# Shaping a minibinder for a PAAR motif-containing protein

How does a small protein hold a surface made of an exposed strand and its neighboring loops? The strand's backbone needs hydrogen-bond partners to replace water, while nearby aromatic and aliphatic side chains need a nonpolar surface of matching shape. Our target, a PAAR motif-containing protein, poses both problems to an 80-residue minibinder.

Target sequence: MSKQAINETTHLFATIGARTERGGKVTRVSTNATVDDLGLAVVGDIVAYEDGTEATIVDGAGFAAMWGNRPVALVGSHLSNGDRIVTAAQDAFGITVRDGEEIPGLFDSAYSPTLADAVRTGDGRA

Starting binder sequence: SNYDGVEIDVYRNEDGSPDSPVTVVIRKGDSELTMILSDEEAEMLADYIARNERGERPDPSEEAARELLRRIARILYGLQ

Structure prediction before any mutation:
């Protein structure tokens, strides 16, 4: 797959059943959205491991795709324990980014918490 | 609405409840993305559109609704 000047990169949406580098799976989601009956995940949703431990998704699509105040999780999203989503459970829906395009907040864990905090602290700002 | 082999359906499920949610289905090939909006979420989107047509300044919740619409358009049209 080429990363040259006219290429696009598609980051697939993560759903229930998406798998992580260290053997986790997305198991609980908080959206009311599905792709082919698999719940759509967002930042804050849960990855579970065979040993019974859990991690949370900490970054995603930024402004490109949001459910309420939380970015949609993607293949490539990072987890609170340093793991990363690497395999999608669907291949039809995602965000497509052209080479050289900047998407605010893409894969940025500081972005997602500050957006939620901005809503919480925005009563004097608009 | 139809866009390059992508179809969008919007309806309210009839489940016997007066609070039936608004459902948006986006179909692409053999796959579909389904969003179930609460009445509050659907109202935010409708109110944003109406206020924007009147030239009124959006509030923060309308901005979130506009971003959702923009994200849907990116899925459908490949826009940035």
């Amino acid at each position: 797959m080429s990363k040259q000047a006219i290429n696009e990169t598609t980051h697939l949406f993560a759903t229930i059943g998406a798998r992580t580098e260290r053997g986790g799976k997305v198991t609980r989601v908080s959206t009311n959205a599905t792709v082919d009956d698999l719940g759509l995940a967002v930042v804050g949703d849960i990855v579970a491991y065979e040993d019974g431990t859990e991690a949370t998704i900490v970054d995603g699509a930024g402004f490109a795709a949001m459910w309420g105040n939380r970015p949609v999780a993607l293949v490539g999203s990072h987890l609170s324990n340093g793991d990363r989503i690497v395999t999608a459970a669907q291949d039809a829906f995602g965000i497509t980014v052209r080479d050289g395009e900047e998407i605010p907040g893409l894969f940025d864990s500081a972005y997602s918490p500050t957006l939620a905090d901005a809503v919480r602290t925005g009563d004097g700002r608009a | 609405s139809n866009y390059d082999g992508v179809e969008i359906d919007v309806y309210r499920n009839e489940d016997g409840s007066p609070d039936s949610p608004v459902t948006v289905v986006i179909r692409k090939g053999d796959s579909e993305l389904t969003m179930i909006l609460s009445d509050e979420e659907a109202e935010m989107l409708a109110d944003y559109i109406a206020r924007n047509e009147r030239g009124e300044r959006p509030d923060p919740s309308e901005e979130a609704a506009r971003e959702l619409l923009r994200r849907i358009a990116r899925i459908l049209y490949g826009l940035q």

All structures and binding effects here are computed rather than measured, and may be mistaken.

In the starting model, the binder's fourth strand pairs with the target: binder Glu32, Thr34 and Ile36 form backbone hydrogen bonds with target Asp36, Thr34 and Asn32, respectively. Between them, binder Leu33 rests against target Phe13, Val35 and Phe93, and binder Met35 against target Trp67. Each candidate makes its swaps in the running best, initially this starting binder.

## I36T/R71A

Problem: What's the predicted binding outcome of I36T/R71A?

Solution: No meaningful shift. Binder Thr36 keeps the bond to target Asn32, which needs only backbone atoms, and position 71, in the second helix, has no stable contact either way. The binder shifts and its Met35 reaches target Ala33, but the starting design remains the running best.

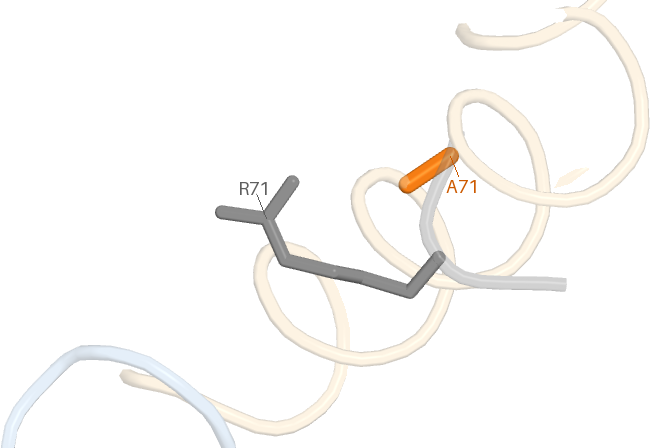
R71A, with the old side chain gray and the new orange; target residues, blue in these close-ups, are too distant to appear here. Here and below, any dashes link polar atoms that lie close in one sampled model; the discussion ignores those that don't recur across predictions.

## S61R

Problem: In which direction does the computed affinity move with S61R?

Solution: Nowhere; it stays put. Although the pose shifts, neither serine nor arginine engages the target from this binder loop. The added charge finds no lasting partner, and we keep serine.

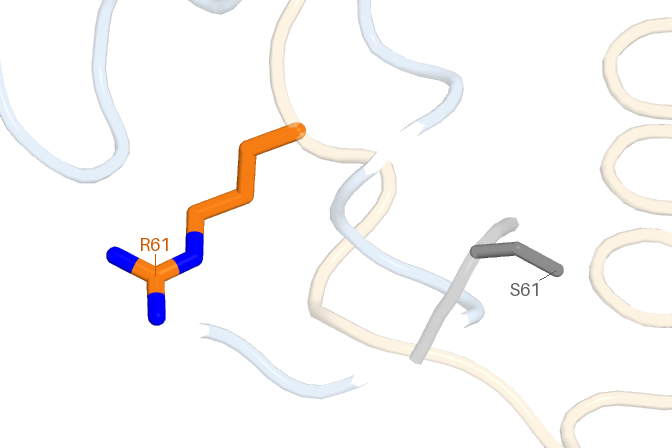
S61R, with no target residue near enough to draw.

## G55Y/R71K

Problem: Is G55Y/R71K predicted to improve on the running best?

Solution: Yes, an improvement. The pose shifts, yet neither binder position holds a steady contact before or after. The contacts don't explain the gain, and we cannot assign it to either swap. Both carry forward.

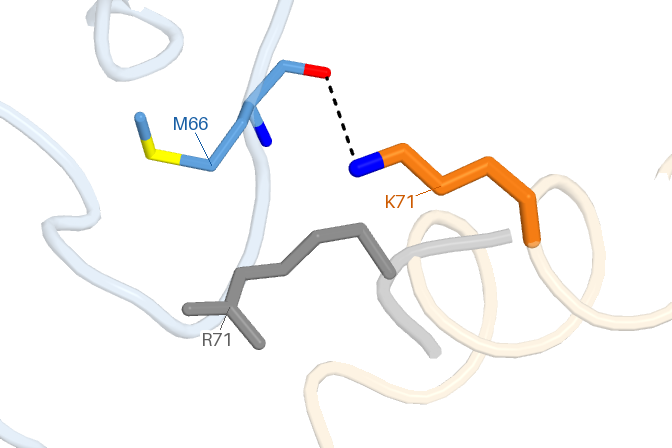
R71K, shown with target Met66.

## L37R

Problem: Where does L37R stand against the running best in modelled binding?

Solution: Behind it. Binder Leu37, on the fourth strand, lies against target Trp67; arginine loses that contact, and the binder adopts a different pose. A compact hydrocarbon probably suits this indole ring better than a long, charged side chain does. Leucine stays.

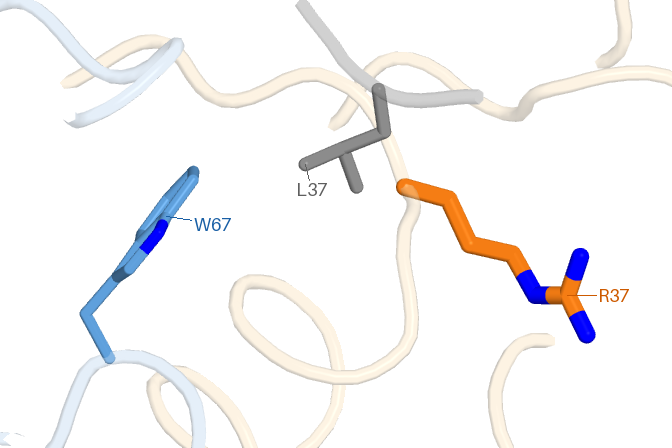
L37R, shown with target Trp67.

## T34S

Problem: Is T34S predicted to be harmful or helpful?

Solution: Harmful, apparently. The backbone bond from binder position 34 to target Thr34 survives, and binder Met35 even gains target Ala33 as the pose shifts, so the contacts leave the loss unexplained. Threonine's branched side chain favors strand geometry, and serine may support the pairing less well. We retain threonine.

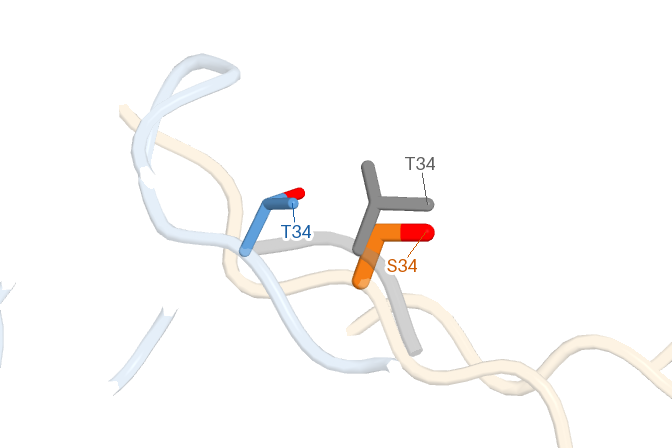
The binder's T34S, shown with the target's own Thr34.

## E56Y

Problem: Would we expect E56Y to give a better binder than we have now?

Solution: Yes, a better one by prediction. Neither residue at this binder loop position contacts the target steadily, but the pose shifts, bringing binder Met35 against target Ala33 and binder Met44 against target Gly68. Removing a negative charge near target Glu101 and Glu102 may ease repulsion. E56Y joins the running best.

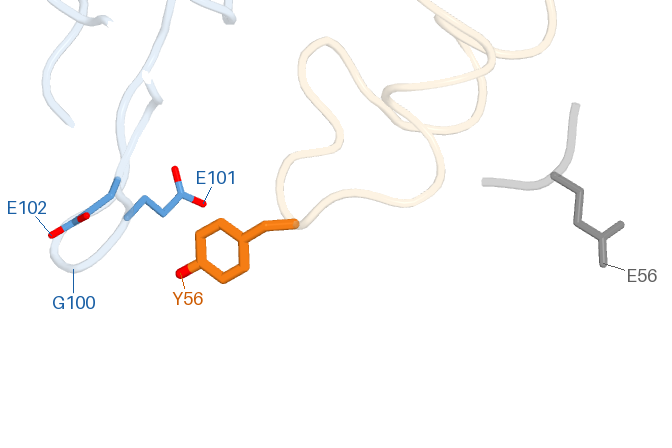
E56Y, shown with target Gly100, Glu101 and Glu102.

## S31G/Y48I

Problem: What does S31G/Y48I do to predicted binding?

Solution: It reduces it. Binder Ser31 hydrogen-bonds to target Asp36, whereas glycine only grazes that area. Binder Tyr48, in the first helix, bonds to the backbone of target Phe63 and leans on Phe63 and Met66; isoleucine, lacking both ring and hydroxyl, does neither. Either loss could matter, and we take neither swap.

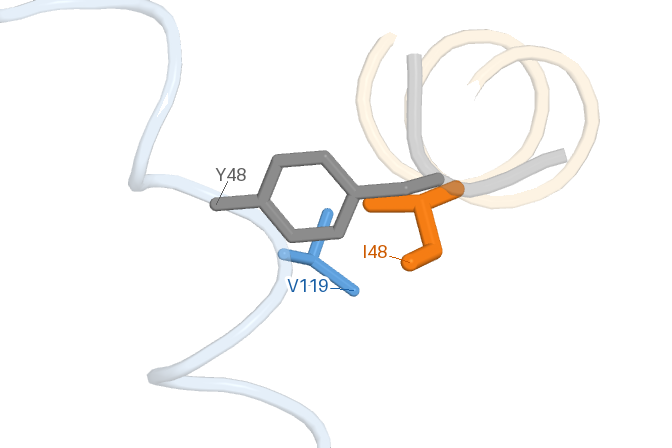
Y48I, shown with target Val119.

## D39G

Problem: Which way does the modelled affinity go with D39G?

Solution: Downward. Binder Asp39 merely brushes target Arg125, and glycine has no stable contact, yet the pose changes altogether. So faint a contact is a thin explanation; perhaps flexible glycine loosens the start of the first helix. Aspartate stays.

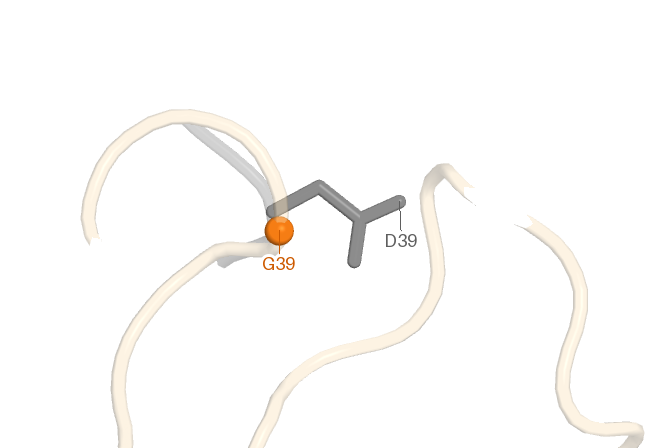
D39G, with no target residue close enough to show.

## S38E

Problem: Does S38E improve on the running best in the prediction?

Solution: No, they are roughly equal. Binder position 38 links the fourth strand to the first helix, and neither serine nor glutamate holds on to the target from there. The running best is unchanged.

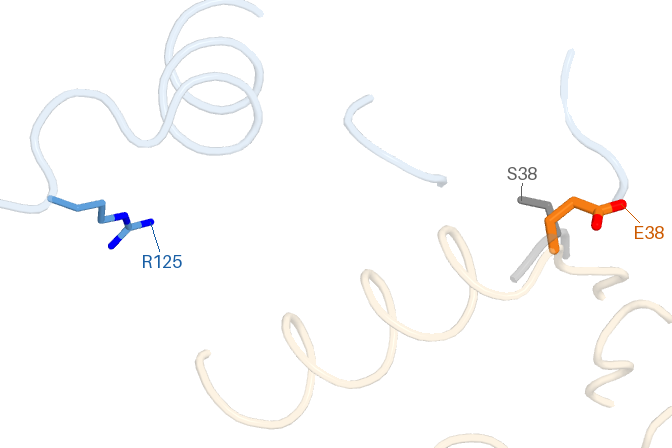
S38E, shown with target Arg125.

## E43A

Problem: Where does computed binding place E43A relative to the running best?

Solution: Level with it. Binder Glu43 has no regular target partner, and neither does alanine. Both are comfortable in helices, so the first helix presumably tolerates the exchange. We keep glutamate.

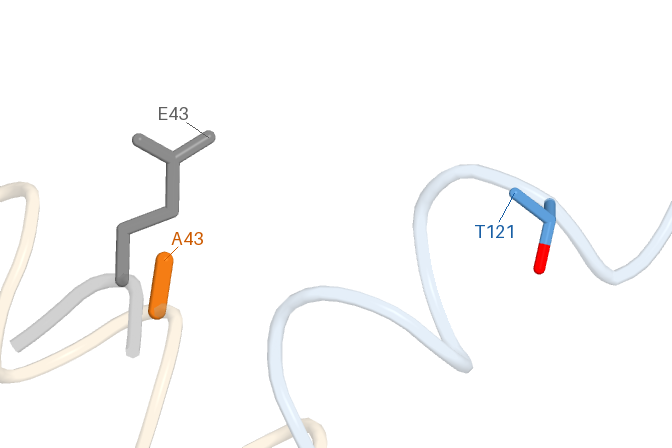
E43A, shown with target Thr121.

## Y55H

Problem: Does Y55H harm or help predicted binding?

Solution: Neither, apparently. In the running best, binder Tyr55 now rests on target Phe63. Histidine gives up that contact, and the shifted pose also parts binder Met35 from target Ala33 and binder Met44 from target Gly68. These contacts may therefore contribute little, which cautions us against crediting them for earlier gains. Tyrosine stays.

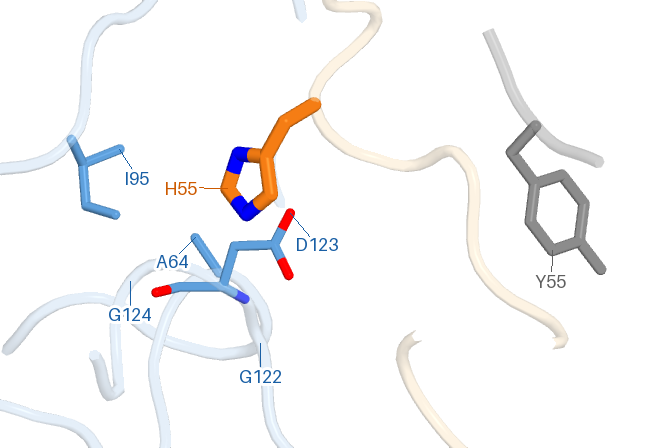
Y55H, shown with target Ala64, Ile95 and Gly122 through Gly124.

## Y56N

Problem: Should we expect a better binder from ordering Y56N?

Solution: No, an equivalent one in the model. The pose shifts, but asparagine, like tyrosine, makes no lasting contact. Two very different neutral residues fare alike, suggesting that the benefit at binder position 56 comes from losing glutamate more than from gaining a ring. We continue with tyrosine.

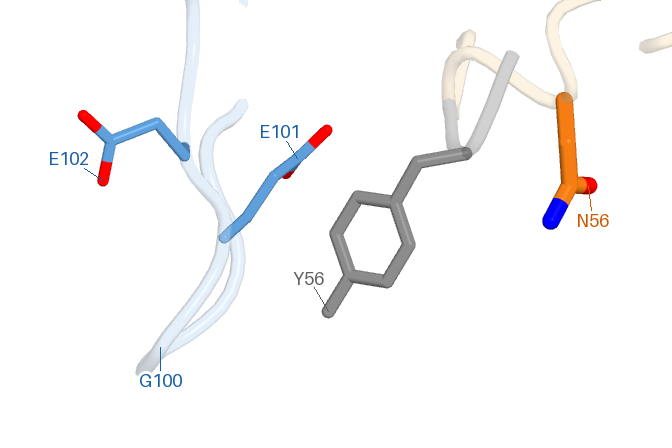
Y56N, shown with target Gly100, Glu101 and Glu102.

## R57A

Problem: What's the computed binding outcome of R57A?

Solution: No appreciable change. Binder Arg57 forms a salt bridge with target Glu101 but also sits near the positive charge of target Arg98. Alanine removes attraction and repulsion together, and the two may cancel. Arginine remains in the loop.

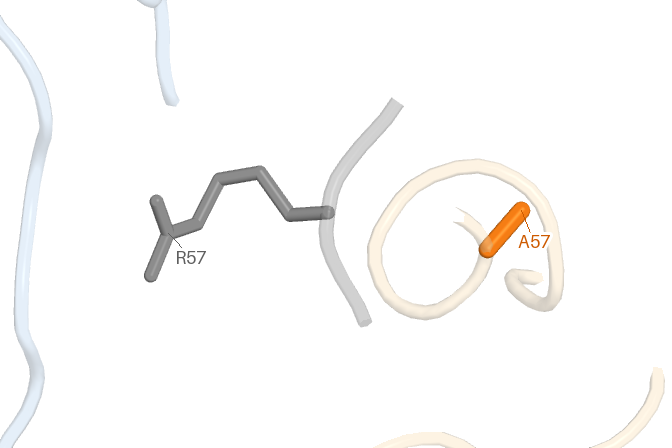
R57A, with no target residue within drawing range.

## M35Y/S38D

Problem: In which direction does predicted affinity move with M35Y/S38D?

Solution: Sharply downward. Binder Met35 fits against target Ala33 and Trp67, while binder Ser38 has no steady partner. The candidate cannot be placed reliably, so its contacts are unknown. Since position 38 tolerates glutamate, we may suspect that a rigid tyrosine fits poorly where flexible methionine sits, but neither swap is tested alone. Both are dropped.

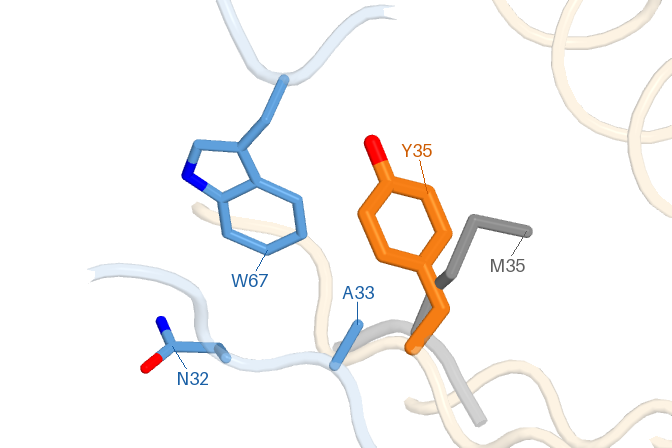
M35Y, shown with target Asn32, Ala33 and Trp67.

## L33V

Problem: Is L33V a predicted improvement on the running best?

Solution: No, a step backward. Binder Leu33 spans target Val35 and Phe93, whereas valine reaches only Phe93. As the pose shifts, binder Ser31 meets target Phe93 and binder Met44 leaves target Gly68. Valine suits a strand, but seems too short to cover this nonpolar patch. We keep leucine.

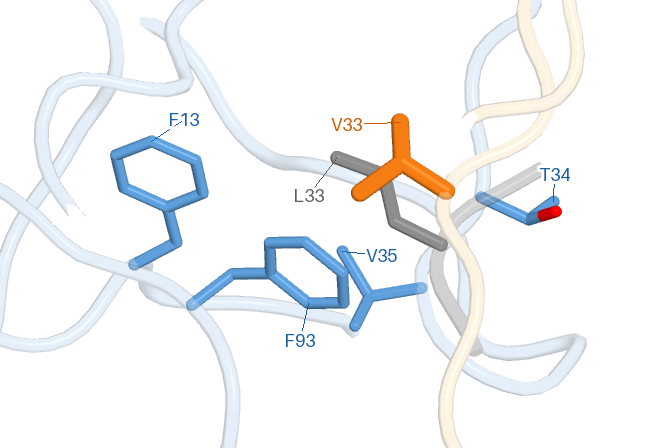
L33V, shown with target Phe13, Thr34, Val35 and Phe93.

## I36T/Y48F

Problem: Where does I36T/Y48F stand beside the running best in predicted binding?

Solution: Behind it. Binder Thr36 preserves the backbone bond to target Asn32 but loses isoleucine's packing there. Binder Phe48 loses tyrosine's hydrogen bond to target Phe63 and its fit against Phe63 and Met66, only skimming target Thr121. In the shifted pose, binder Leu33 gains target Phe13 and binder Met44 loses target Gly68.

The earlier tolerance of I36T/R71A points toward the missing hydroxyl, which may hold the ring in place, although this pair cannot prove it. Neither swap is kept.

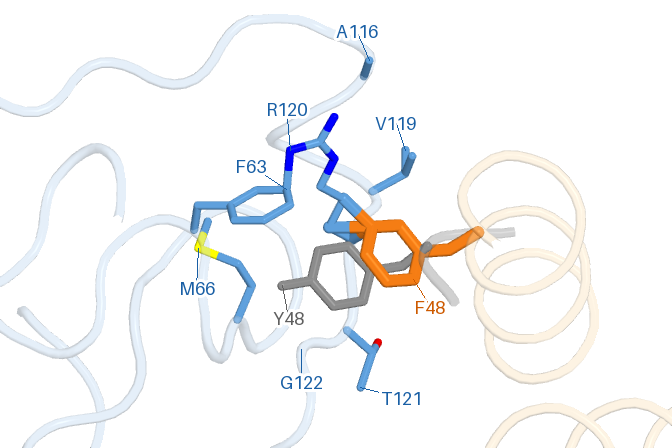
Y48F, shown with target residues including Phe63, Met66 and Thr121.

## R27M/L33N

Problem: Is R27M/L33N harmful or helpful to modelled binding?

Solution: Very harmful, apparently. Binder Arg27, on the third strand, has only a glancing contact with target Phe93, while binder Leu33 covers target Val35 and Phe93. No trustworthy arrangement emerges for the candidate. Polar asparagine is plausibly a poor match for that patch, consistent with the position's sensitivity to valine, though R27M may contribute. We discard both.

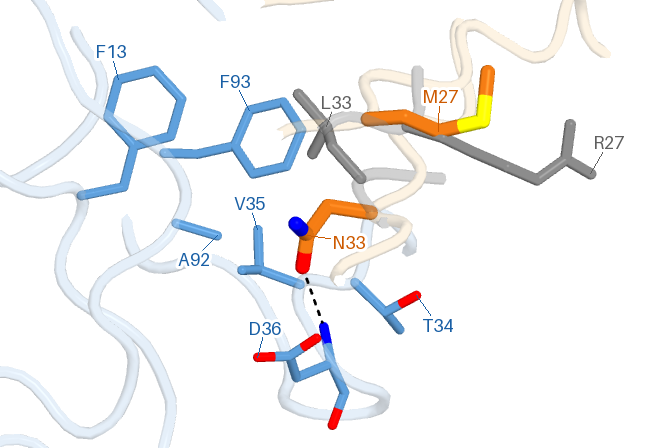
R27M/L33N, shown with target residues including Phe13, Val35 and Phe93.

## S38R

Problem: Would S38R be expected to give us a better binder?

Solution: No, a comparable one by prediction. The pose shifts, but arginine, like serine, finds no stable target contact. Binder position 38 accepts both glutamate and arginine, so its charge seems unimportant. Serine stays.

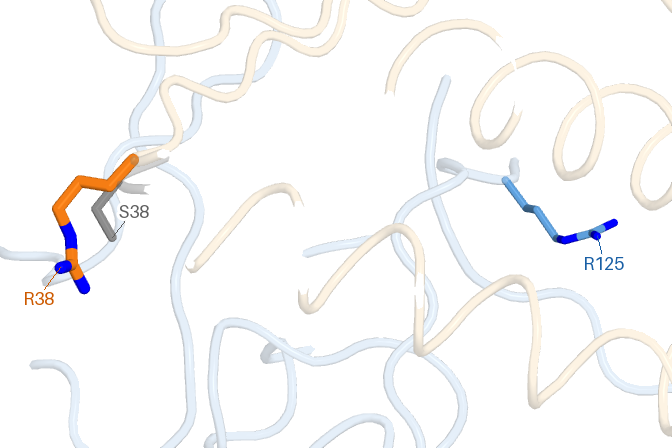
S38R, shown with target Arg125.

## P58A

Problem: What's the modelled binding outcome of P58A?

Solution: An improvement. Binder Pro58 has no steady contact, whereas Ala58 forms a backbone hydrogen bond with target Ala64 and nestles against target Ala65. Binder Arg57 gains packing with target Ala64 and a backbone bond to target Thr96, and binder Tyr48 now lies against target Ala65.

Proline lacks an amide hydrogen and restricts the backbone. Alanine supplies that hydrogen and more freedom, which probably lets the loop settle onto the target. We carry it forward.

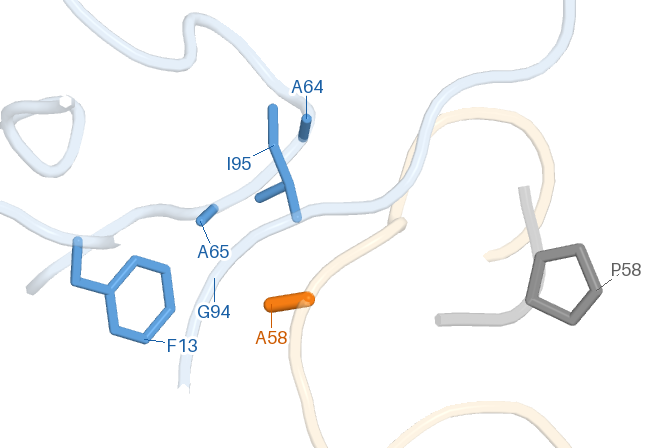
P58A, shown with target Phe13, Ala64, Ala65, Gly94 and Ile95.

## G55Y/E56Y/P58A/R71K

The overall best design combines these swaps and is predicted to bind far better than the start, with a confidently modelled interface.

Final binder sequence: SNYDGVEIDVYRNEDGSPDSPVTVVIRKGDSELTMILSDEEAEMLADYIARNERYYRADPSEEAARELLRKIARILYGLQ

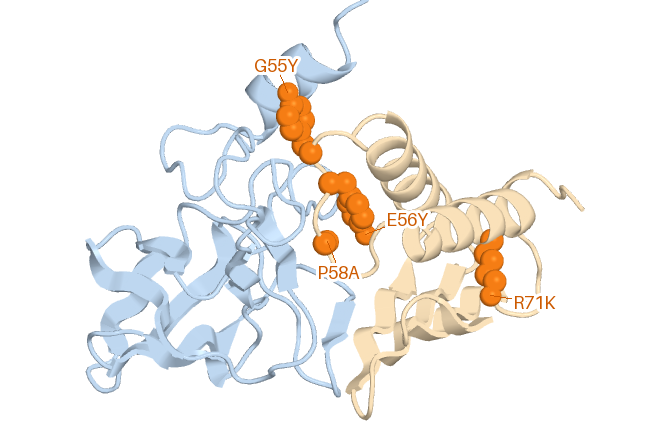
The final complex, with the target pale blue, the binder pale orange and side chains that differ from the start as orange spheres.

What, then, does this target want? The predictions favor a binder strand that pairs through the backbone at positions 32, 34 and 36, with threonine preferred to serine at 34. The alternating side chains are best kept nonpolar: binder Leu33 for target Val35 and Phe93, and binder Met35 and Leu37 for target Trp67. In the first helix, the favored designs keep Tyr48, which offers both hydrogen bonding and a ring to the target loop from Phe63 to Met66.

The predictions also favor a binder loop with a neutral residue at 56 and alanine at 58. In the final model, binder Arg57, Ala58 and Asp59 together make backbone bonds with target Ala64, Gly94 and Thr96. Binder positions 38, 43 and 61 appear more permissive.

For the binder, the predictions argue against shortening Leu33, arginine at 37, glycine at 39, glutamate at 56 and proline at 58. Less certainly, because the evidence comes from paired swaps, they also discourage a polar residue at 33, a bulky ring at 35 and the loss of tyrosine at 48.